Target, a PIN domain-containing protein from Cyanophyceae: MDNKPPIKVIIDTNLWISFLIGKQLAGLKYLLIEKTLVPIFSPQLLNEINLVTKRPKLQKHFSQRKVQELLELLSIIGLCIEALR

Starting minibinder, the first parent: QSISAKELAELYYEENGIKYSDSTVKEKYATLYFVEDEDGEIIIVNNSNKKPLSIKEYEKAQESLDKLIEFVKKLRQ

Predicted starting complex, target first:
């Protein structure tokens, strides 16, 4: 058996946006879905992704459907930490 | 109200009773930190600027994503 524990990752908003723009969407998404990578996030991070991706300059590079798919994926497979302050 | 990857890492380690410090960093590449906790888990932290980037800057950040994916694949081979 070559099952290893998942690798936990903490990625900020800007790298998630870079992910939405880039060509490696399928590669990273595959790692997330199979739980090789488990993202750690907070509600504040999800809200920031949602707000920044609505900027007109960015909307030419990805659809809001892709943004919602990312947010849903993070909510389903990720680890949510509340920022207490 | 934004939260940085460093702040999230600090919260995560605090909740698990582990003090996050630069001495726990195994490897640094560009804006990626590779950290291994006491249980042998690897936590990769991206510590970039909080401000929104230009399109060119987002495209440049693709290099960090490529490195992250490459590093993960090496760990799992």
């Amino acid at each position: 058996m070559d099952n290893k524990p998942p690798i936990k990752v903490i990625i900020d908003t800007n790298l998630w946006i870079s992910f939405l723009i880039g060509k490696q969407l399928a590669g990273l998404k595959y790692l997330l879905i199979e739980k090789t990578l488990v993202p750690i996030f907070s509600p504040q991070l999800l809200n920031e992704i949602n707000l920044v991706t609505k900027r007109p300059k960015l909307q030419k590079h990805f659809s809001q459907r892709k943004v919602q798919e990312l947010l849903e994926l993070l909510s389903i497979i990720g680890l949510c930490i509340e920022a207490l302050r | 109200q934004s939260i940085s990857a460093k702040e999230l890492a600090e919260l995560y380690y605090e909740e698990n009773g582990i003090k996050y410090s630069d001495s726990t960093v195994k490897e640094k590449y560009a804006t990626l930190y590779f950290v291994e906790d006491e249980d042998g888990e690897i936590i990769i932290v991206n510590n970039s600027n909080k401000k929104p980037l230009s399109i060119k800057e987002y495209e440049k950040a693709q290099e960090s994503l490529d490195k992250l994916i490459e590093f993960v694949k090496k760990l799992r081979q």

Every structure and binding outcome here is predicted by computer, and none has been measured.

## Mutant 1

Q: How does the binder fare with E14K in helix 1 and S48A in strand 3?

A: Computed binding stays about level, and the parent is kept. Position 14 has no steady target contact with either residue. A48 loses the serine's hydrogen bonds to target D12, which seem dispensable in this setting.

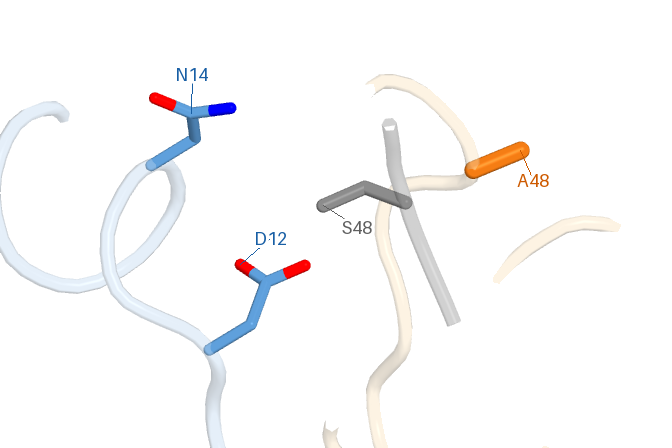
S48A beside target D12 and N14, with the old side chain gray, the new one orange and target residues blue. Dashes in these pictures mark polar contacts in a single prediction; only those that persist from model to model count as bonds in the text.

## Mutant 2

Q: What follows from A5V in helix 1, with I55V, I69H and R76I in helix 2?

A: The mutant is far inferior by the score. No reliable complex emerges, so the parent stays. In the parent, A5 grazes target I10 and D12, I55 meets H61, I69 covers G27, L28 and L31, and R76 holds the target's N-terminal stretch. Polar histidine may suit that greasy patch poorly, but no swap is isolated.

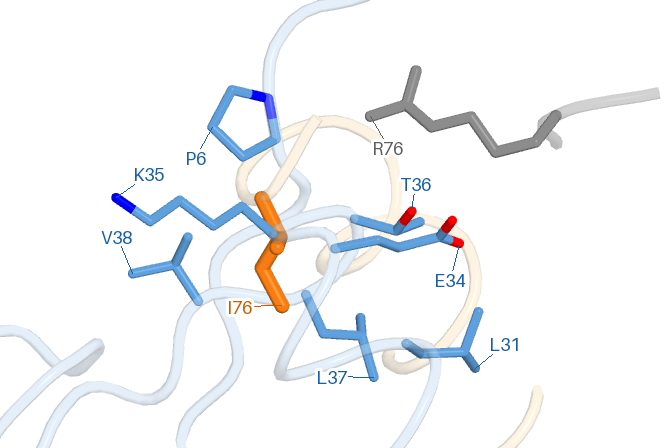
R76I laid onto the parent's pose, near target P6, E34, K35 and T36.

## Mutant 3

Q: What about the hydrophobic swaps A5V, I44V, A61I and V72I?

A: The calculation disfavors them, and they are dropped. The mutant's placement is uncertain. Three swaps add bulk facing the target: position 5 by its I10 and D12, 61 by L15 and S18, and 72 against I7, L31 and L37. The fourth trims the side chain resting on target I7. Crowding is a possible cause.

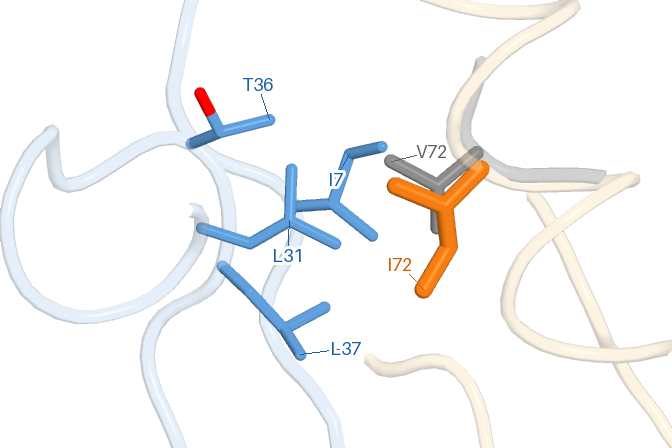
V72I among target I7, L31, T36 and L37.

## Mutant 4

Q: How do I44S in strand 3 and I69Y in helix 2 perform?

A: Computed binding goes down sharply, and the parent remains. The model cannot dock this mutant convincingly. Serine gives up the hydrophobic bulk that meets target I7, while tyrosine brings a large ring toward target L28 and L31. Either could be responsible.

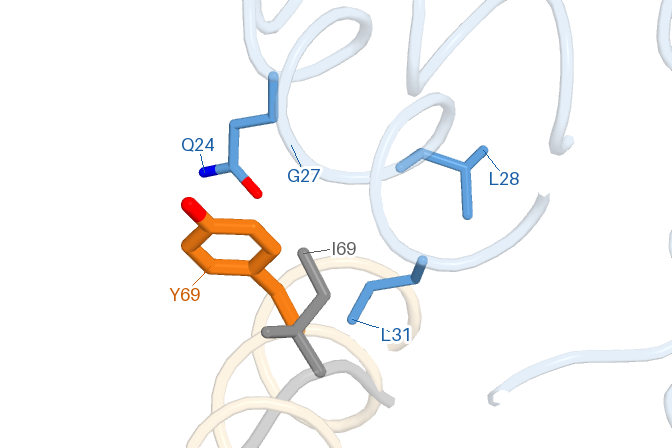
I69Y near target Q24, G27, L28 and L31.

## Mutant 5

Q: What does R76K do at the end of helix 2?

A: It is inferior by the score and is not kept. Lysine retains the charge, the contact with target K4 and the hydrogen bond to the backbone of P5, but trades I7 for T36. Positive charge alone is apparently not enough, and arginine's reach to I7 may matter.

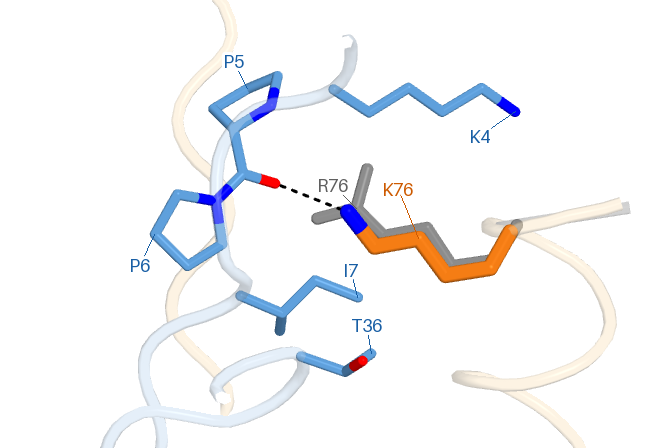
R76K with target K4, P5, I7 and T36.

## Mutant 6

Q: What happens with S2A near the N-terminus and Y12L in helix 1?

A: The pair is computed to be unfavorable. With no trustworthy complex, the parent stands. Its S2 touches target E48, and its Y12 hydrogen-bonds to target K8 while lying against I40 and I81. Leucine lacks both ring and hydroxyl, a plausible cost that cannot be separated from S2A.

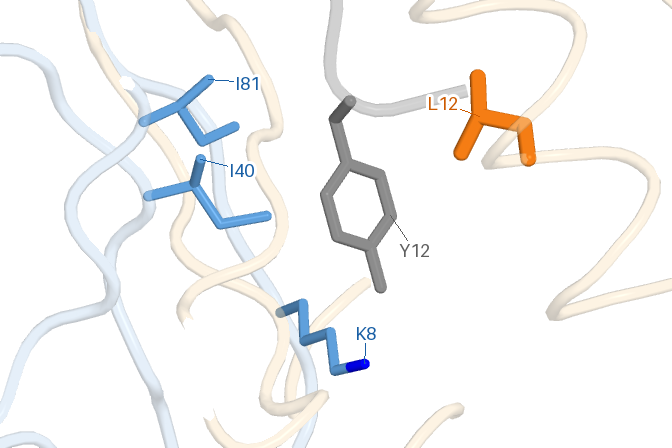
Y12L laid onto the parent's pose, beside target K8, I40 and I81.

## Mutant 7

Q: How does R76S compare with the parent?

A: Computed binding goes down, so arginine stays. Serine only brushes target K4, I7 and T36, and the hydrogen bond to P5 disappears. It is probably too short to span the gap.

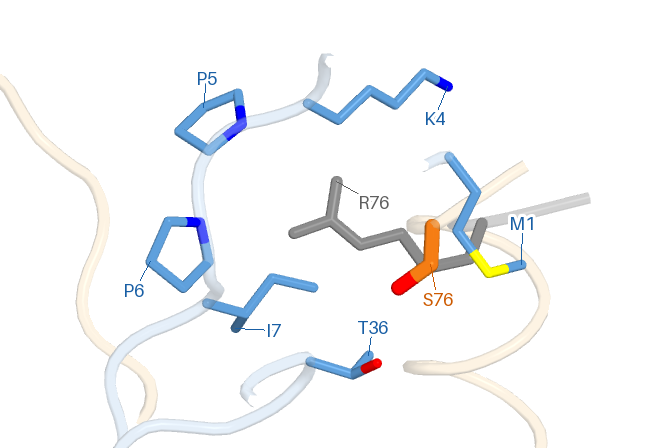
R76S near target K4, P5, I7 and T36.

## Mutant 8

Q: What is the effect of S64A and R76E, both in helix 2?

A: They are strongly disfavored by the calculation and discarded. The binding geometry is unresolved. S64 only skims target L15 in the parent, so R76E is the likelier culprit: glutamate cannot donate a hydrogen bond to the backbone of target P5.

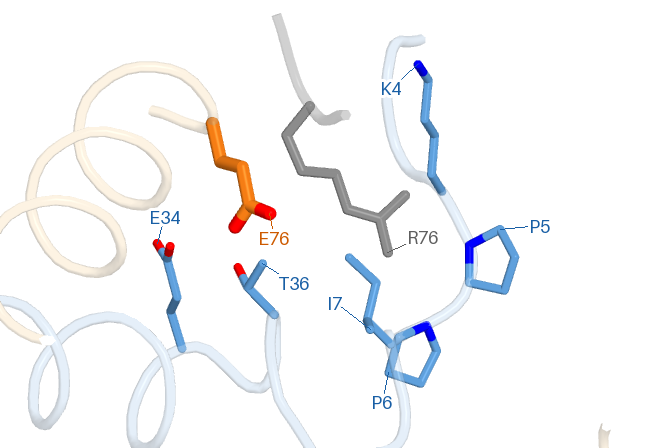
R76E laid onto the parent's pose, near target K4, P5, I7 and E34.

## Mutant 9

Q: How does the binder respond to A5R in helix 1 and I43E in strand 3?

A: The mutant is far inferior by the score. It finds no dependable position, and the parent continues. In the parent, I43 rests against target K8 and I10, and A5 lies close to I10 and D12. Both new charges have potential partners, but burying them beside target I10 may cost more than pairing returns.

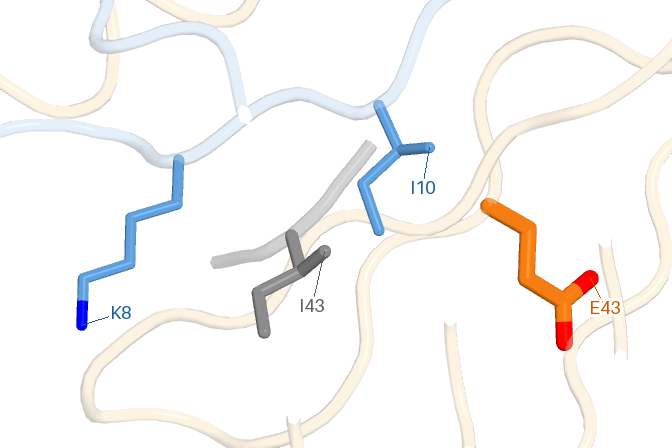
I43E laid onto the parent's pose, beside target K8 and I10.

## Mutant 10

Q: What comes of L32I in strand 2 and I44V in strand 3?

A: The calculation has no real preference, so the parent is retained. Position 32 makes no lasting target contact either way. V44 keeps its backbone hydrogen bond to target I10 but loses the one to K8 and the contact with I7. This tolerance suggests that I44V alone does not explain mutant 3.

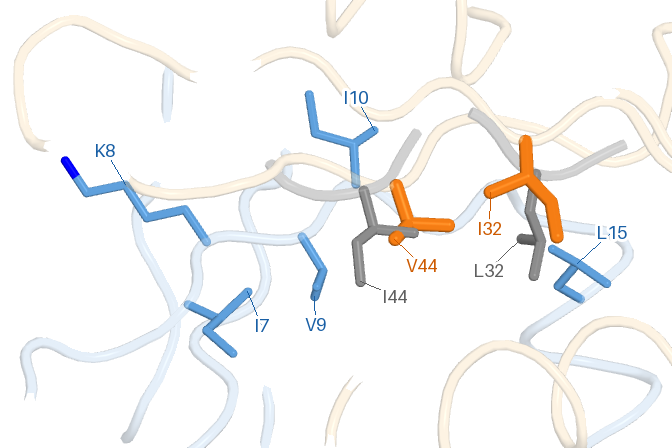
I44V and L32I, with target I7, K8, V9, I10 and L15.

## Mutant 11

Q: What does N46V do in strand 3?

A: Computed binding goes up greatly, and this becomes the parent. Valine keeps the backbone hydrogen bond to target I10 and the contact with L15, adding a backbone bond to D12 and contact with I11. A hydrophobic, strand-favoring residue probably suits this nonpolar spot better than an amide. Elsewhere, binder I69 gains target F19, while binder I42 loses its backbone bond to target K8.

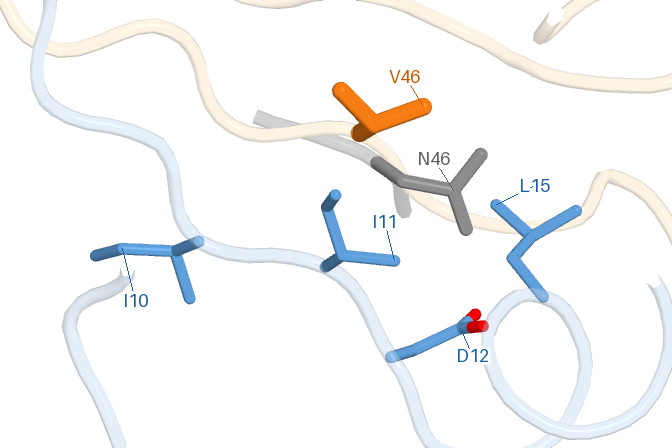
N46V against target I10, I11, D12 and L15.

## Mutant 12

Q: How do S23E in strand 1 and I55E in helix 2 fare?

A: They are favored by the calculation, and both pass to the new parent. Position 23 remains without a steady target contact. E55 exchanges the isoleucine's contacts with target I21 and H61 for a salt bridge to K60, and binder A5 settles against target I10, I11 and D12. Either change may help, and neither swap is tested alone.

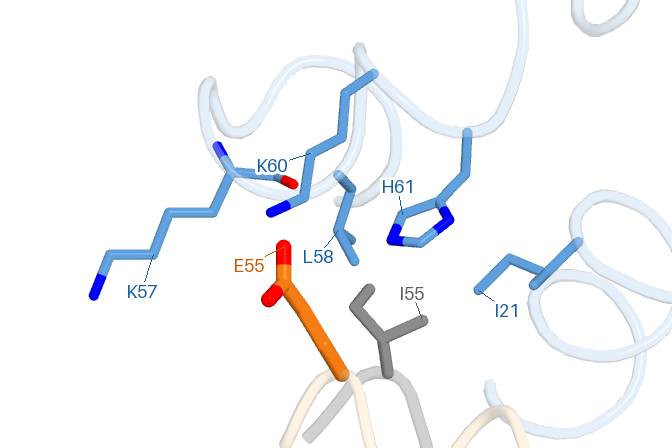
I55E near target I21, K60 and H61.

## Mutant 13

Q: What results from L11I in helix 1, V35S in strand 2, P52F in a loop and E55K in helix 2?

A: The mutant is superior by the score and becomes the parent. Binder I11 keeps target A83 and adds R85. F52 leans on target N14 and L15, where proline had no steady hold, and position 35 stays out of contact. K55 gives up the salt bridge to target K60 and touches H61, so that bridge appears unnecessary. Broader packing may explain the gain, but the credit cannot be divided.

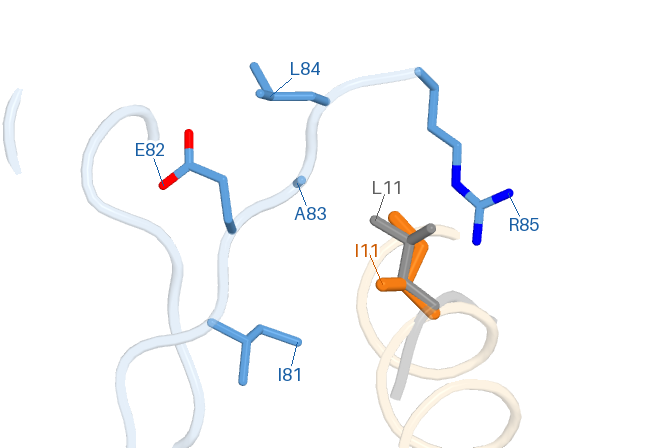
L11I beside target I81, A83 and R85.

## Mutant 14

Q: What does A5M do on its own?

A: It is computed to be highly unfavorable, so alanine stays. Methionine still touches target I10 and D12 but loses target I11. Nearby, binder S2, L8 and I11 lose their contacts with target E48, I10 and A83, respectively, despite gains elsewhere. The longer side chain probably displaces helix 1, which fits the poor results of mutants carrying valine or arginine here.

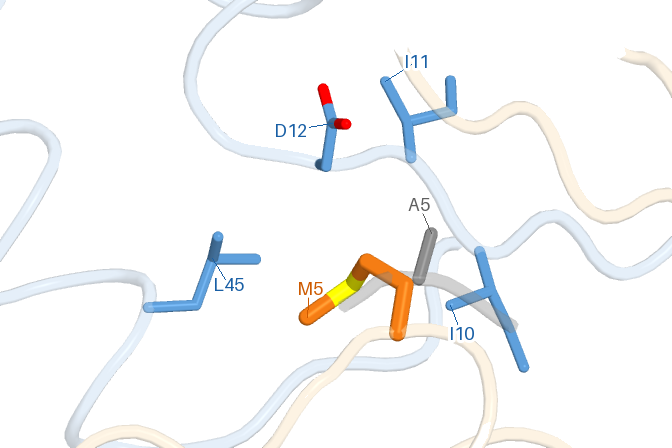
A5M near target I10, I11, D12 and L45.

## Mutant 15

Q: What is the effect of A30G in strand 2?

A: Computed binding drops steeply, and the swap is dropped. Alanine's methyl group touches target L15, which glycine cannot reach. Binder S48 and F52 also lose L15. The methyl seems to complete a cluster around this leucine, and glycine may also loosen the strand.

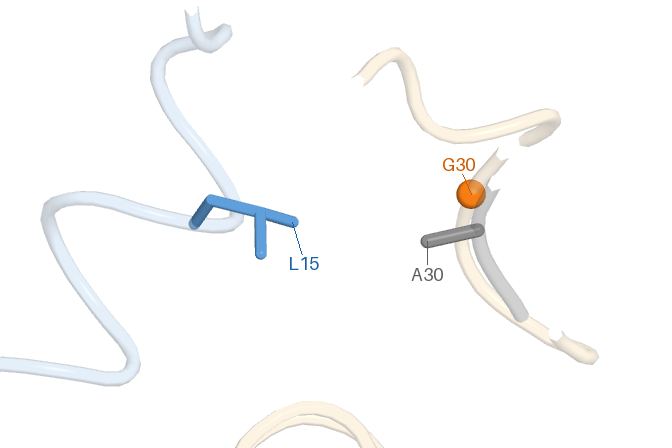
A30G beside target L15.

## Mutant 16

Q: How does the combination A5M, V46N, F52M and V72I perform?

A: The calculation strongly disfavors it, leaving the parent in place. No credible complex forms. A5M is already costly alone, and V46N reverses the favorable swap beside target I11 and L15. These could suffice, so little is learned about F52M by target N14 and L15, or V72I by I7, L31 and L37.

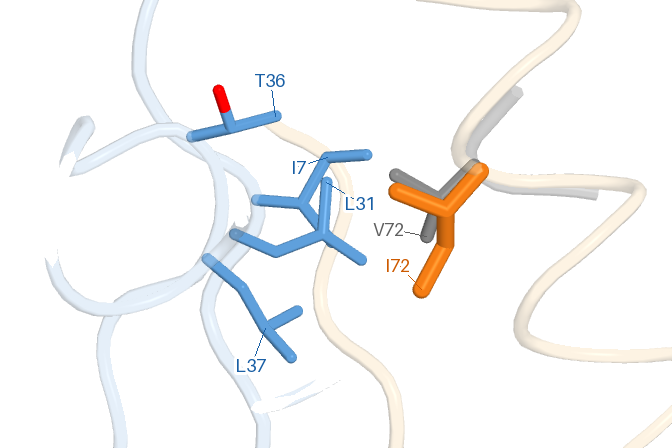
V72I with target I7, L31, T36 and L37.

## Mutant 17

Q: What happens with V72D in helix 2?

A: It is far inferior by the score and is not adopted. The model no longer places the binder with confidence. Valine nestles among target I7, L31 and L37, where aspartate would probably bury a charge without a partner.

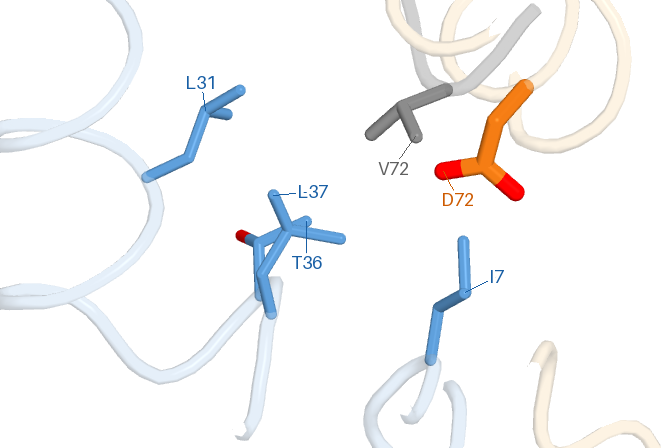
V72D laid onto the parent's pose, among target I7, L31, T36 and L37.

## What the target wants

The best design is mutant 13, with a confidently modelled interface and far better predicted binding than the start. It carries L11I, S23E, V35S, N46V, P52F and I55K: QSISAKELAEIYYEENGIKYSDETVKEKYATLYFSEDEDGEIIIVVNSNKKFLSKKEYEKAQESLDKLIEFVKKLRQ

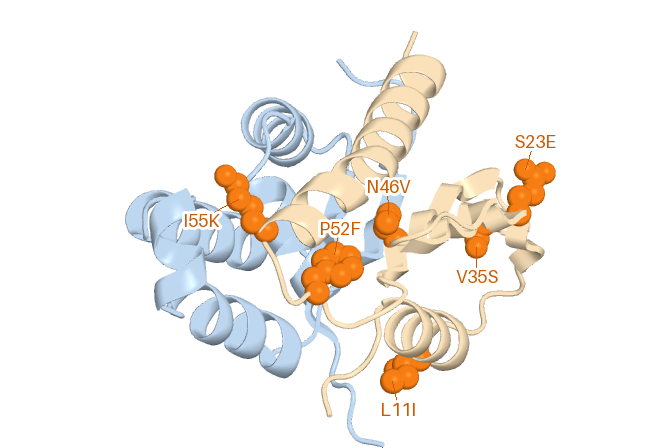
The whole final complex, with the target pale blue, the binder pale orange and side chains that differ from the start as orange spheres.

The predictions favor a binder whose strand 3 pairs through its backbone with target K8 and I10, flanked by two helices. The clearest preferences are valine at binder position 46, against target I11 and L15; a small alanine at 5, against I10, I11 and D12; alanine at 30, against L15; valine at 72, among I7, L31 and L37; and arginine at 76, reaching K4, P5 and I7.

Other binder positions carry modelled contacts with less direct support: hydrophobic I43 and I44 along the strand, Y12 at target K8, I40 and I81, F52 at N14 and L15, and I69 at F19. Binder Y58 and L65 cover the target helix around S18 but are never varied. Position 55 appears to accept either charge.

The calculations argue against extra bulk at binder position 5, glycine at 30, a return to asparagine at 46, a negative charge at 72, and lysine or serine at 76.